User: The target is a DUF4440 domain-containing protein from Paenibacillus. The site mixes aromatic and aliphatic side chains with charged groups and exposed loop backbone. How can a nanobody cover the greasy parts while satisfying the polar ones?

Target: MKHLLLLLAWLLAIQPVTTPEAVAKPAHANQAAPNHFPSKVSLLTHAFEKLMALEPSLDSKMQFISLDWQMTDWKLSEDERNELIEHFHTKYGVEILFDSYHQLKEKNKQDPKTNSLYGILLNIEKLEIHSPESVTVIGGKYRSPLGAAGFTATWKKTKDGWEVVKVTDHWIS

Starting nanobody: QVQLQESGGGLVQAGGSLRLSCAASGSISSLFRMTWYRQAPGKQREWVATMFSGGIIFYASSVEGRFTLSRDNAKNTVYLQMNSLKPEDTAVYYCNLFQGFVEYWGQGTQVTVSS

The predicted pose of the binder on its target:
């Protein structure tokens, strides 16, 4: 996006008005690292998409995609969660959930005969924040007792948003 | 170069408990699948439970509620806690590790449940 450079060039109002020491911001404004991300939603969307792309044979007859990052400390607003729903529902045409594996079982989203989920669980297990511009993601895509895939990968923030710059490990079950 | 060693099998009366261990030696990936299978005499090998590296666990319907998987990362060991054992649980139990596109098997541990 070239519009960020325009903001830096002449938005007298925005950046200087948000002075570093006395800015009246939400409680999160005191955290330098979170304020330097383009948005948490953007990184999570990219990470879940990369997980979803693993092993497409798992997608057969899926009824939902569940996006789970509950093991992390990251929280999304209702609007940010709606962005995730809109993105994945538009692209994949199935129900989008925010349930963990345990919650999916409680909701009877697992076939008792095969022990397979009726859909896909995408789980981000860990976010290792190296800097405001560099995050390593550990996560997996799960369908069944033997049907899963996962990776460890590093994202870097660029002027164009978050991009994967390194995949340290991956596997298909 | 991973070697798996099962232990904890034995003879137990119906209704009893056993805890199986699967200890892995060698390099364990941060991404893996650990699976327990069992095989009774004259029967096909049967899937029992799977743990994925992310802590997601699947159980066969015949054991769910009675068997529990857990792991100790410091010891590279996965445990299968077996409660409320029945004679039909009698089998050789095998652990299986899948990582790096390679499958590793233990040699098995016998579990015998008497009525």
């Amino acid at each position: 996006m070239k519009h960020l450079l325009l903001l830096l060039a002449w938005l007298l109002a925005i950046q200087p008005v948000t002075t570093p020491e006395a800015v009246a911001k939400p409680a999160h404004a005191n955290q330098a690292a979170p304020n330097h991300f383009p948005s948490k939603v953007s990184l999570l969307t990219h990470a879940f998409e990369k997980l979803m792309a693993l092993e497409p044979s798992l997608d057969s007859k899926m009824q939902f995609i569940s996006l789970d990052w509950q093991m992390t400390d990251w929280k999304l607003s209702e609007d940010e969660r709606n962005e995730l729903i809109e993105h994945f529902h538009t692209k994949y045409g199935v129900e989008i959930l925010f349930d963990s594996y345990h919650q999916l079982k409680e909701k009877n989203k697992q076939d008792p005969k095969t022990n397979s989920l009726y859909g896909i669980l995408l789980n981000i297990e860990k976010l290792e924040i190296h800097s405001p511009e560099s995050v390593t993601v550990i996560g997996g895509k799960y369908r069944s007792p033997l049907g899963a895939a996962g990776f460890t990968a590093t994202w870097k923030k660029t002027k164009d948003g978050w991009e994967v710059v390194k995949v340290t490990d991956h596997w298909i079950s | 170069q991973v070697q798996l060693q099962e232990s904890g099998g034995g003879l137990v009366q119906a209704g009893g408990s056993l805890r199986l261990s699967c200890a892995a030696s060698g390099s364990i990936s941060s991404l893996f699948r650990m699976t327990w299978y069992r095989q009774a005499p004259g029967k096909q090998r049967e899937w029992v439970a799977t743990m994925f590296s992310g802590g997601i666990i699947f159980y066969a319907s015949s054991v769910e509620g009675r068997f529990t998987l857990s792991r100790d990362n410091a010891k590279n060991t996965v445990y299968l806690q077996m409660n409320s054992l029945k004679p039909e649980d009698t089998a050789v139990y095998y652990c299986n590790l899948f990582q790096g596109f390679v499958e590793y098997w233990g040699q098995g541990t016998q579990v015998t449940v008497s009525s």

Expert: All structures and binding changes here come from computation, not experiment. Numbering runs sequentially along each chain, without an antibody scheme. Initially, the binder's CDR2 lies across target Y101 and the stretch from Y142 to A148, while CDR1 and CDR3 approach the target's C-terminal end. Framework E64 forms a salt bridge with target K105.

User: The first round is F58K, in CDR2, where the phenylalanine rests against target Y101, L117, S144 and P145. What happens?

Expert: The variant is a far poorer predicted binder, and the starting design remains the incumbent. No reliable binding arrangement emerges, so the lysine's contacts are unknown. A flexible, charged chain probably suits this largely nonpolar patch badly.

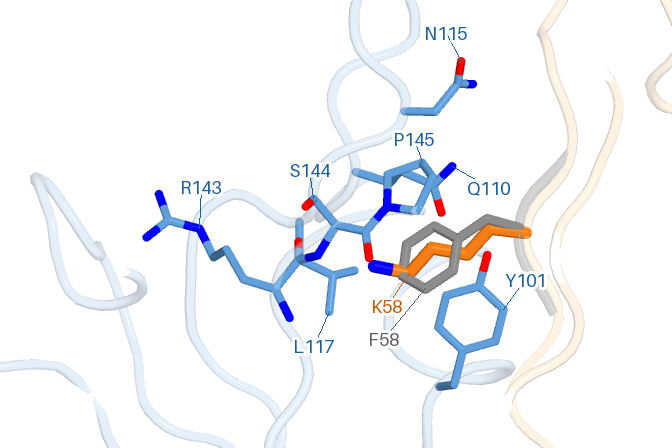
F58K is overlaid on the earlier pose near target Y101, L117 and P145, with the old side chain gray, the new one orange and target residues blue. Each close-up shows one of several predicted models, with close polar atoms joined by dashes; the text goes by what most predictions agree on, which may be fewer bonds.

User: What about F32L, in CDR1? That phenylalanine has no consistent contact with the target.

Expert: It makes a comparable predicted binder, so the incumbent stays. The leucine reaches target W171, but the backbone of binder I57 loses its hydrogen bond to target Y101. Gain and loss may cancel.

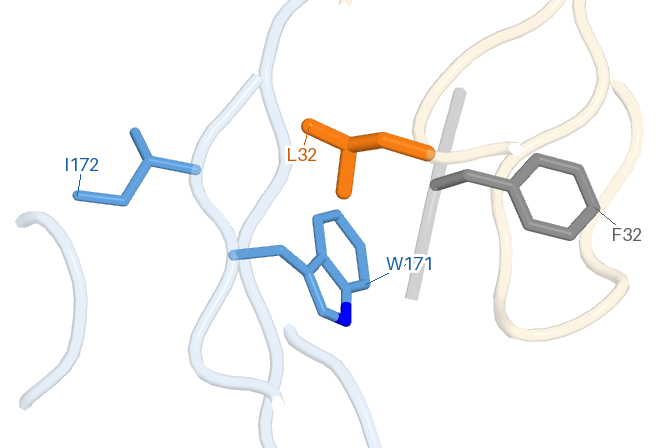
F32L is shown beside target W171 and I172.

User: Next is G55H/I57L, in CDR2. The glycine has no regular partner, and the isoleucine's backbone hydrogen-bonds to target Y101.

Expert: This is a better predicted binder and becomes the incumbent. H55 meets target M71 and E125, L57 keeps the backbone bond, and binder L31 gains target G150. Adding a side chain where there was none plausibly extends the interface, though neither swap is tested alone.

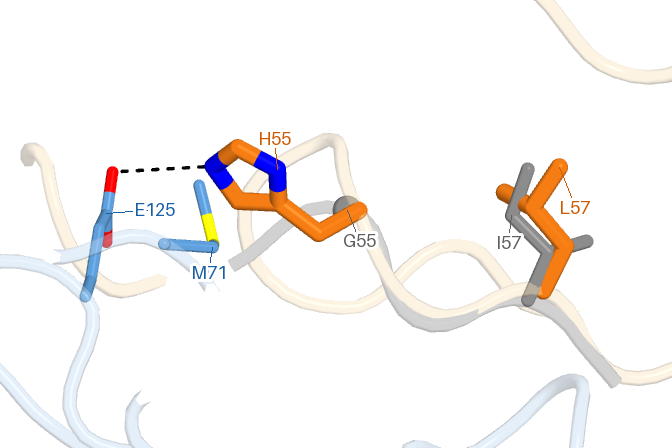
G55H/I57L is shown with target M71 and E125.

User: And F58L? In this incumbent, the ring touches target Y101, N115, S144 and P145.

Expert: A poorer predicted binder results, so F58 stays. Leucine still touches target Y101 and P145 but misses N115 and S144, and binder L57 loses its backbone bond. Being hydrophobic seems insufficient here, and the ring's breadth probably matters too.

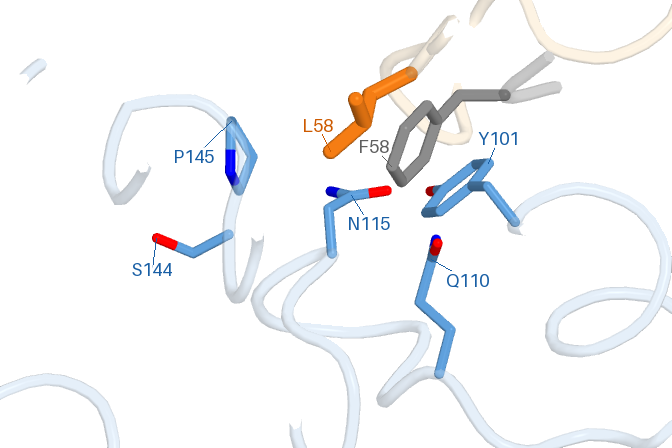
F58L is shown among target Y101, N115, S144 and P145.

User: In CDR3, the binder's own F101 leans on target W171. What does F101W do?

Expert: It is neither a better nor a poorer predicted binder, and is not kept. The tryptophan lies against target H170 and I172 instead, while binder H55 loses target E125. The larger ring appears merely to exchange contacts.

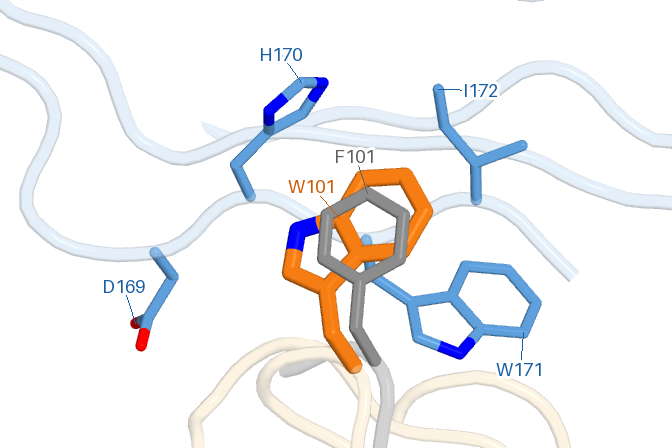
Binder swap F101W is shown near target H170, W171 and I172.

User: How about F98L/F101H, both in CDR3? F98 only grazes target I172, and F101 touches target W171.

Expert: The pair gives a better predicted binder, and both swaps carry forward. L98 sits against target S173, H101 just brushes target H170, and binder H55 loses target E125. Those contacts do not readily explain the gain. Smaller side chains may fit more comfortably by the target's C-terminus, but neither swap can take sole credit.

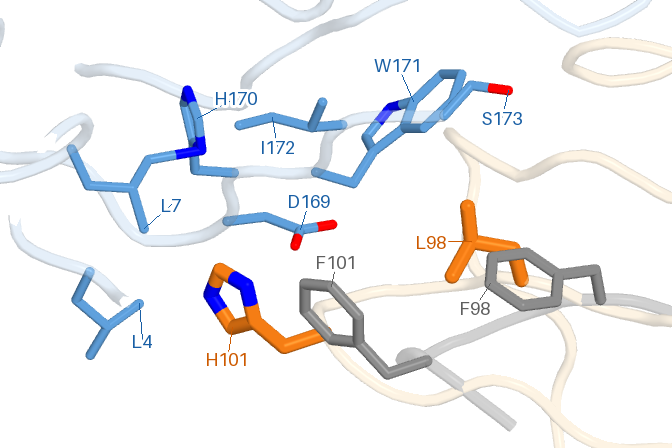
F98L/F101H is shown with target H170, W171, I172 and S173.

User: Then comes T50I, in CDR2. The threonine touches target P145 and hydrogen-bonds to its backbone.

Expert: That is a much poorer predicted binder, so T50 is retained. Isoleucine still touches the proline but has no hydroxyl for the bond. Binder F52 gains target S173, yet both it and binder R33 lose target L146, and binder S61 loses its bond to the backbone of target P112. The threonine likely holds the target loop in register.

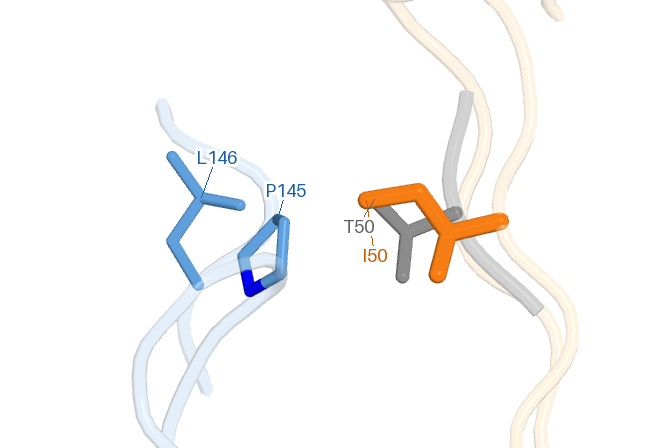
T50I is shown beside target P145 and L146.

User: What of F52L/H55S, in CDR2? F52 nestles among target Y142, P145, L146, A148 and W171, while H55 touches target M71.

Expert: The incumbent holds, as this is a far poorer predicted binder. L52 keeps target Y142, A148 and W171 but not P145 or L146, and S55 finds no lasting partner. Binder T50 and S61 lose their bonds to the target backbone, although L31 gains target T152. Both swaps shrink the contact surface, so either could be responsible.

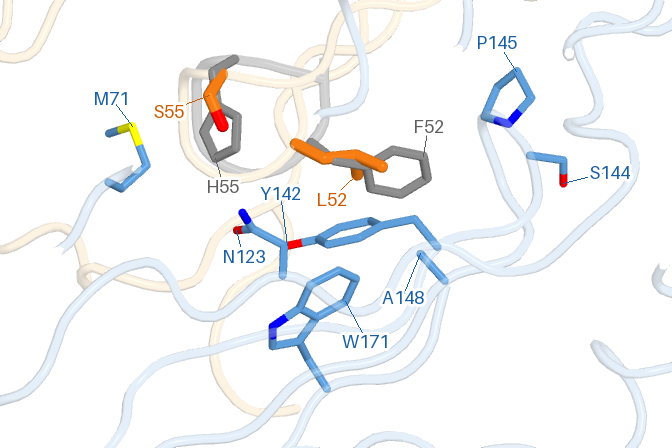
F52L/H55S is shown with target M71, Y142, P145, A148 and W171.

User: And S30T/F52R? S30, in CDR1, skims target E125 and I138, and F52 occupies that same pocket.

Expert: This makes a much poorer predicted binder and is set aside. T30 settles against target E125 and I138. R52 hydrogen-bonds to target S173 and the P145 backbone but leaves W171. Despite some new contacts elsewhere, binder R33 and T50 lose their bonds to those same partners. Arginine may be competing with its neighbours, though its effect is not separated from that of S30T.

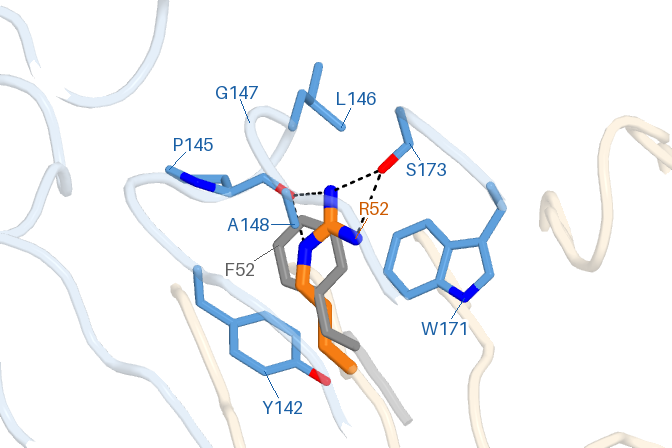
F52R is shown among target Y142, P145, L146, W171 and S173.

User: What about F52Y/I56S? Alongside the F52 pocket, CDR2 residue I56 lies against target Y101 and Y142.

Expert: The result is a far poorer predicted binder, and neither swap stays. Y52 hydrogen-bonds to target S173 and the P145 backbone, while binder T50 loses its own bond to P145. S56 makes no stable contact, and the nanobody shifts on the target. The added tyrosine hydroxyl, the missing isoleucine bulk, or both could be the cause.

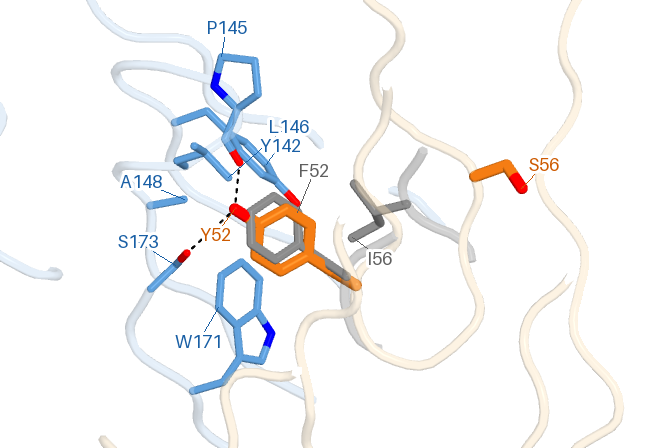
F52Y/I56S is shown near target Y142, P145, W171 and S173, with the old binder overlaid on the new pose.

User: The next round is L57I/H101F, restoring two starting residues. The L57 backbone bonds to target Y101, and binder H101 lightly touches target H170.

Expert: It is a poorer predicted binder, so L57 and H101 remain. I57 keeps the backbone bond, and binder F101 meets target I172. Binder S53 and I56 even gain contacts with target Y142 and L121, respectively, so the contacts leave the decline unexplained. At least one of the incumbent's two residues seems to help.

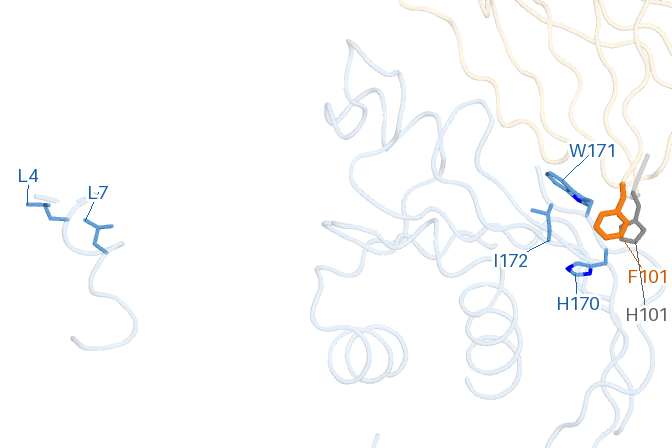
Binder swap H101F is shown near target H170, W171 and I172.

User: What does R33G do? This CDR1 arginine lies along target L146 and hydrogen-bonds to target S173.

Expert: It yields a much poorer predicted binder, leaving the incumbent in place. Glycine scarcely reaches target I172, the nanobody moves, and binder L31 loses target I138, F151 and W171. Arginine's long chain and polar tip probably brace CDR1, whereas glycine may loosen it.

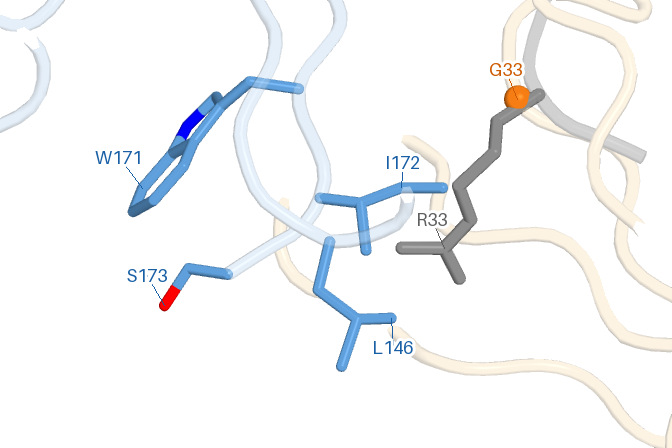
R33G is shown with target L146, W171, I172 and S173.

User: And S30M? The serine makes only glancing contact with target E125 and I138.

Expert: A better predicted binder emerges and takes over as the incumbent. Methionine stretches across target E125, K126 and I138. Elsewhere, binder F52, H55 and F58 pick up target S173, E125 and R143, respectively. A long, flexible, nonpolar chain can cover both isoleucine and the carbon stems of charged residues, which likely explains the gain.

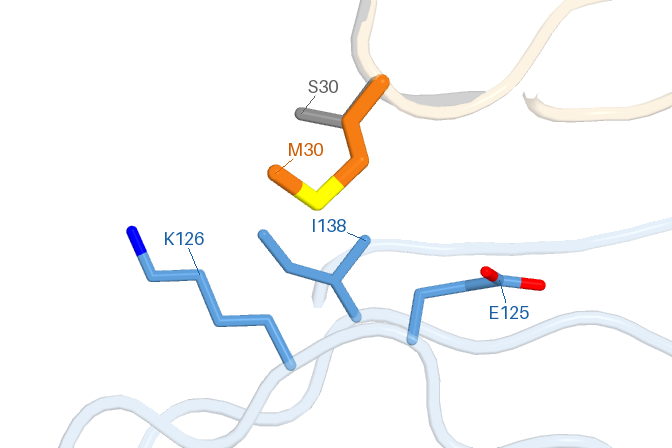
S30M is shown against target E125, K126 and I138.

User: How does L31F/R33S fare, in CDR1? L31 touches target I138, G150, F151 and W171, and R33 engages target L146 and S173.

Expert: It is a far poorer predicted binder and is dropped. F31 retains only target I138 and W171, and S33 has no dependable contact. Binder M30, T50 and F52 also lose packing against target E125, P145 and L146, respectively. Given R33G, removing arginine might suffice, so the phenylalanine's own effect is uncertain.

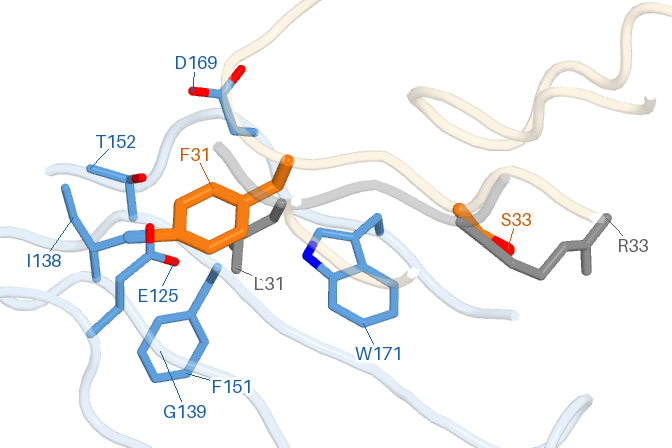
L31F/R33S is shown near target I138, F151 and W171.

User: What about I56V? The isoleucine now contacts target Y101, L121 and Y142.

Expert: Valine makes a poorer predicted binder, so I56 stays. It keeps both target tyrosines but no longer reaches L121, suggesting that isoleucine's extra carbon fills useful space.

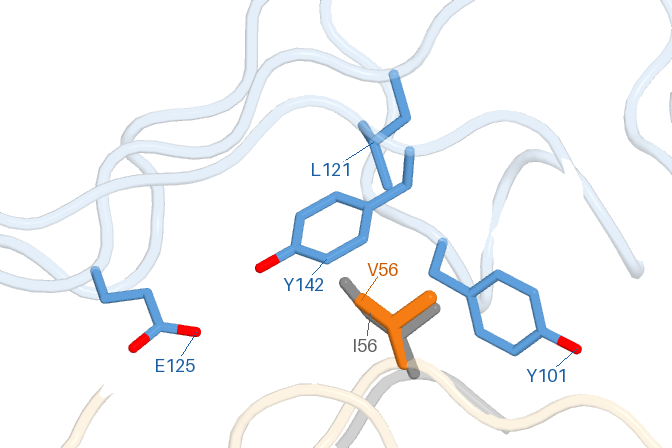
I56V is shown among target Y101, L121 and Y142.

User: Which design comes out best overall?

Expert: The one carrying S30M/G55H/I57L/F98L/F101H. It is a far better predicted binder than the start, with a confidently modelled interface.

Final nanobody: QVQLQESGGGLVQAGGSLRLSCAASGSISMLFRMTWYRQAPGKQREWVATMFSGHILFYASSVEGRFTLSRDNAKNTVYLQMNSLKPEDTAVYYCNLLQGHVEYWGQGTQVTVSS

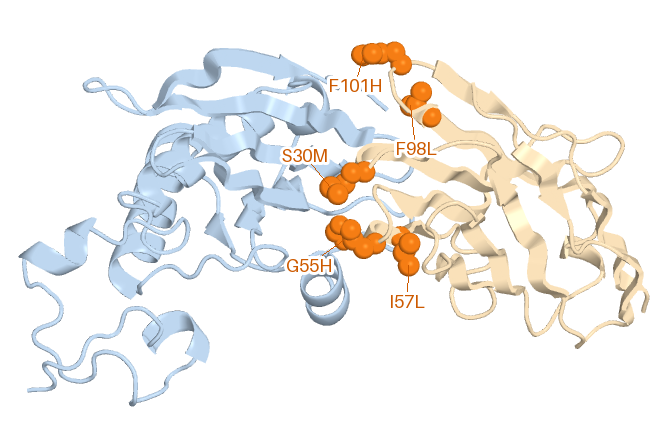
The whole final complex shows the target in pale blue and the binder in pale orange, with side chains that differ from the start as orange spheres.

User: So what does this target want from a binder?

Expert: The predictions favor a hydrophobic CDR2 core: phenylalanine at binder position 58 against target Y101 and P145, and isoleucine at 56 reaching target L121. They also favor keeping binder F52 between target Y142 and W171, and L31 by target F151, although those two are only ever changed alongside other swaps. The favored polar anchors are binder T50, bonding to the target's P145 backbone, and R33, bonding to target S173.

Around that core, they favor a long nonpolar chain at binder position 30, plus the pairs H55 with L57 and L98 with H101. They disfavor lysine or leucine at 58, a shorter chain at 56, and removal of either anchor. New hydrogen bonds from position 52 also look unpromising when they displace those its neighbours already make.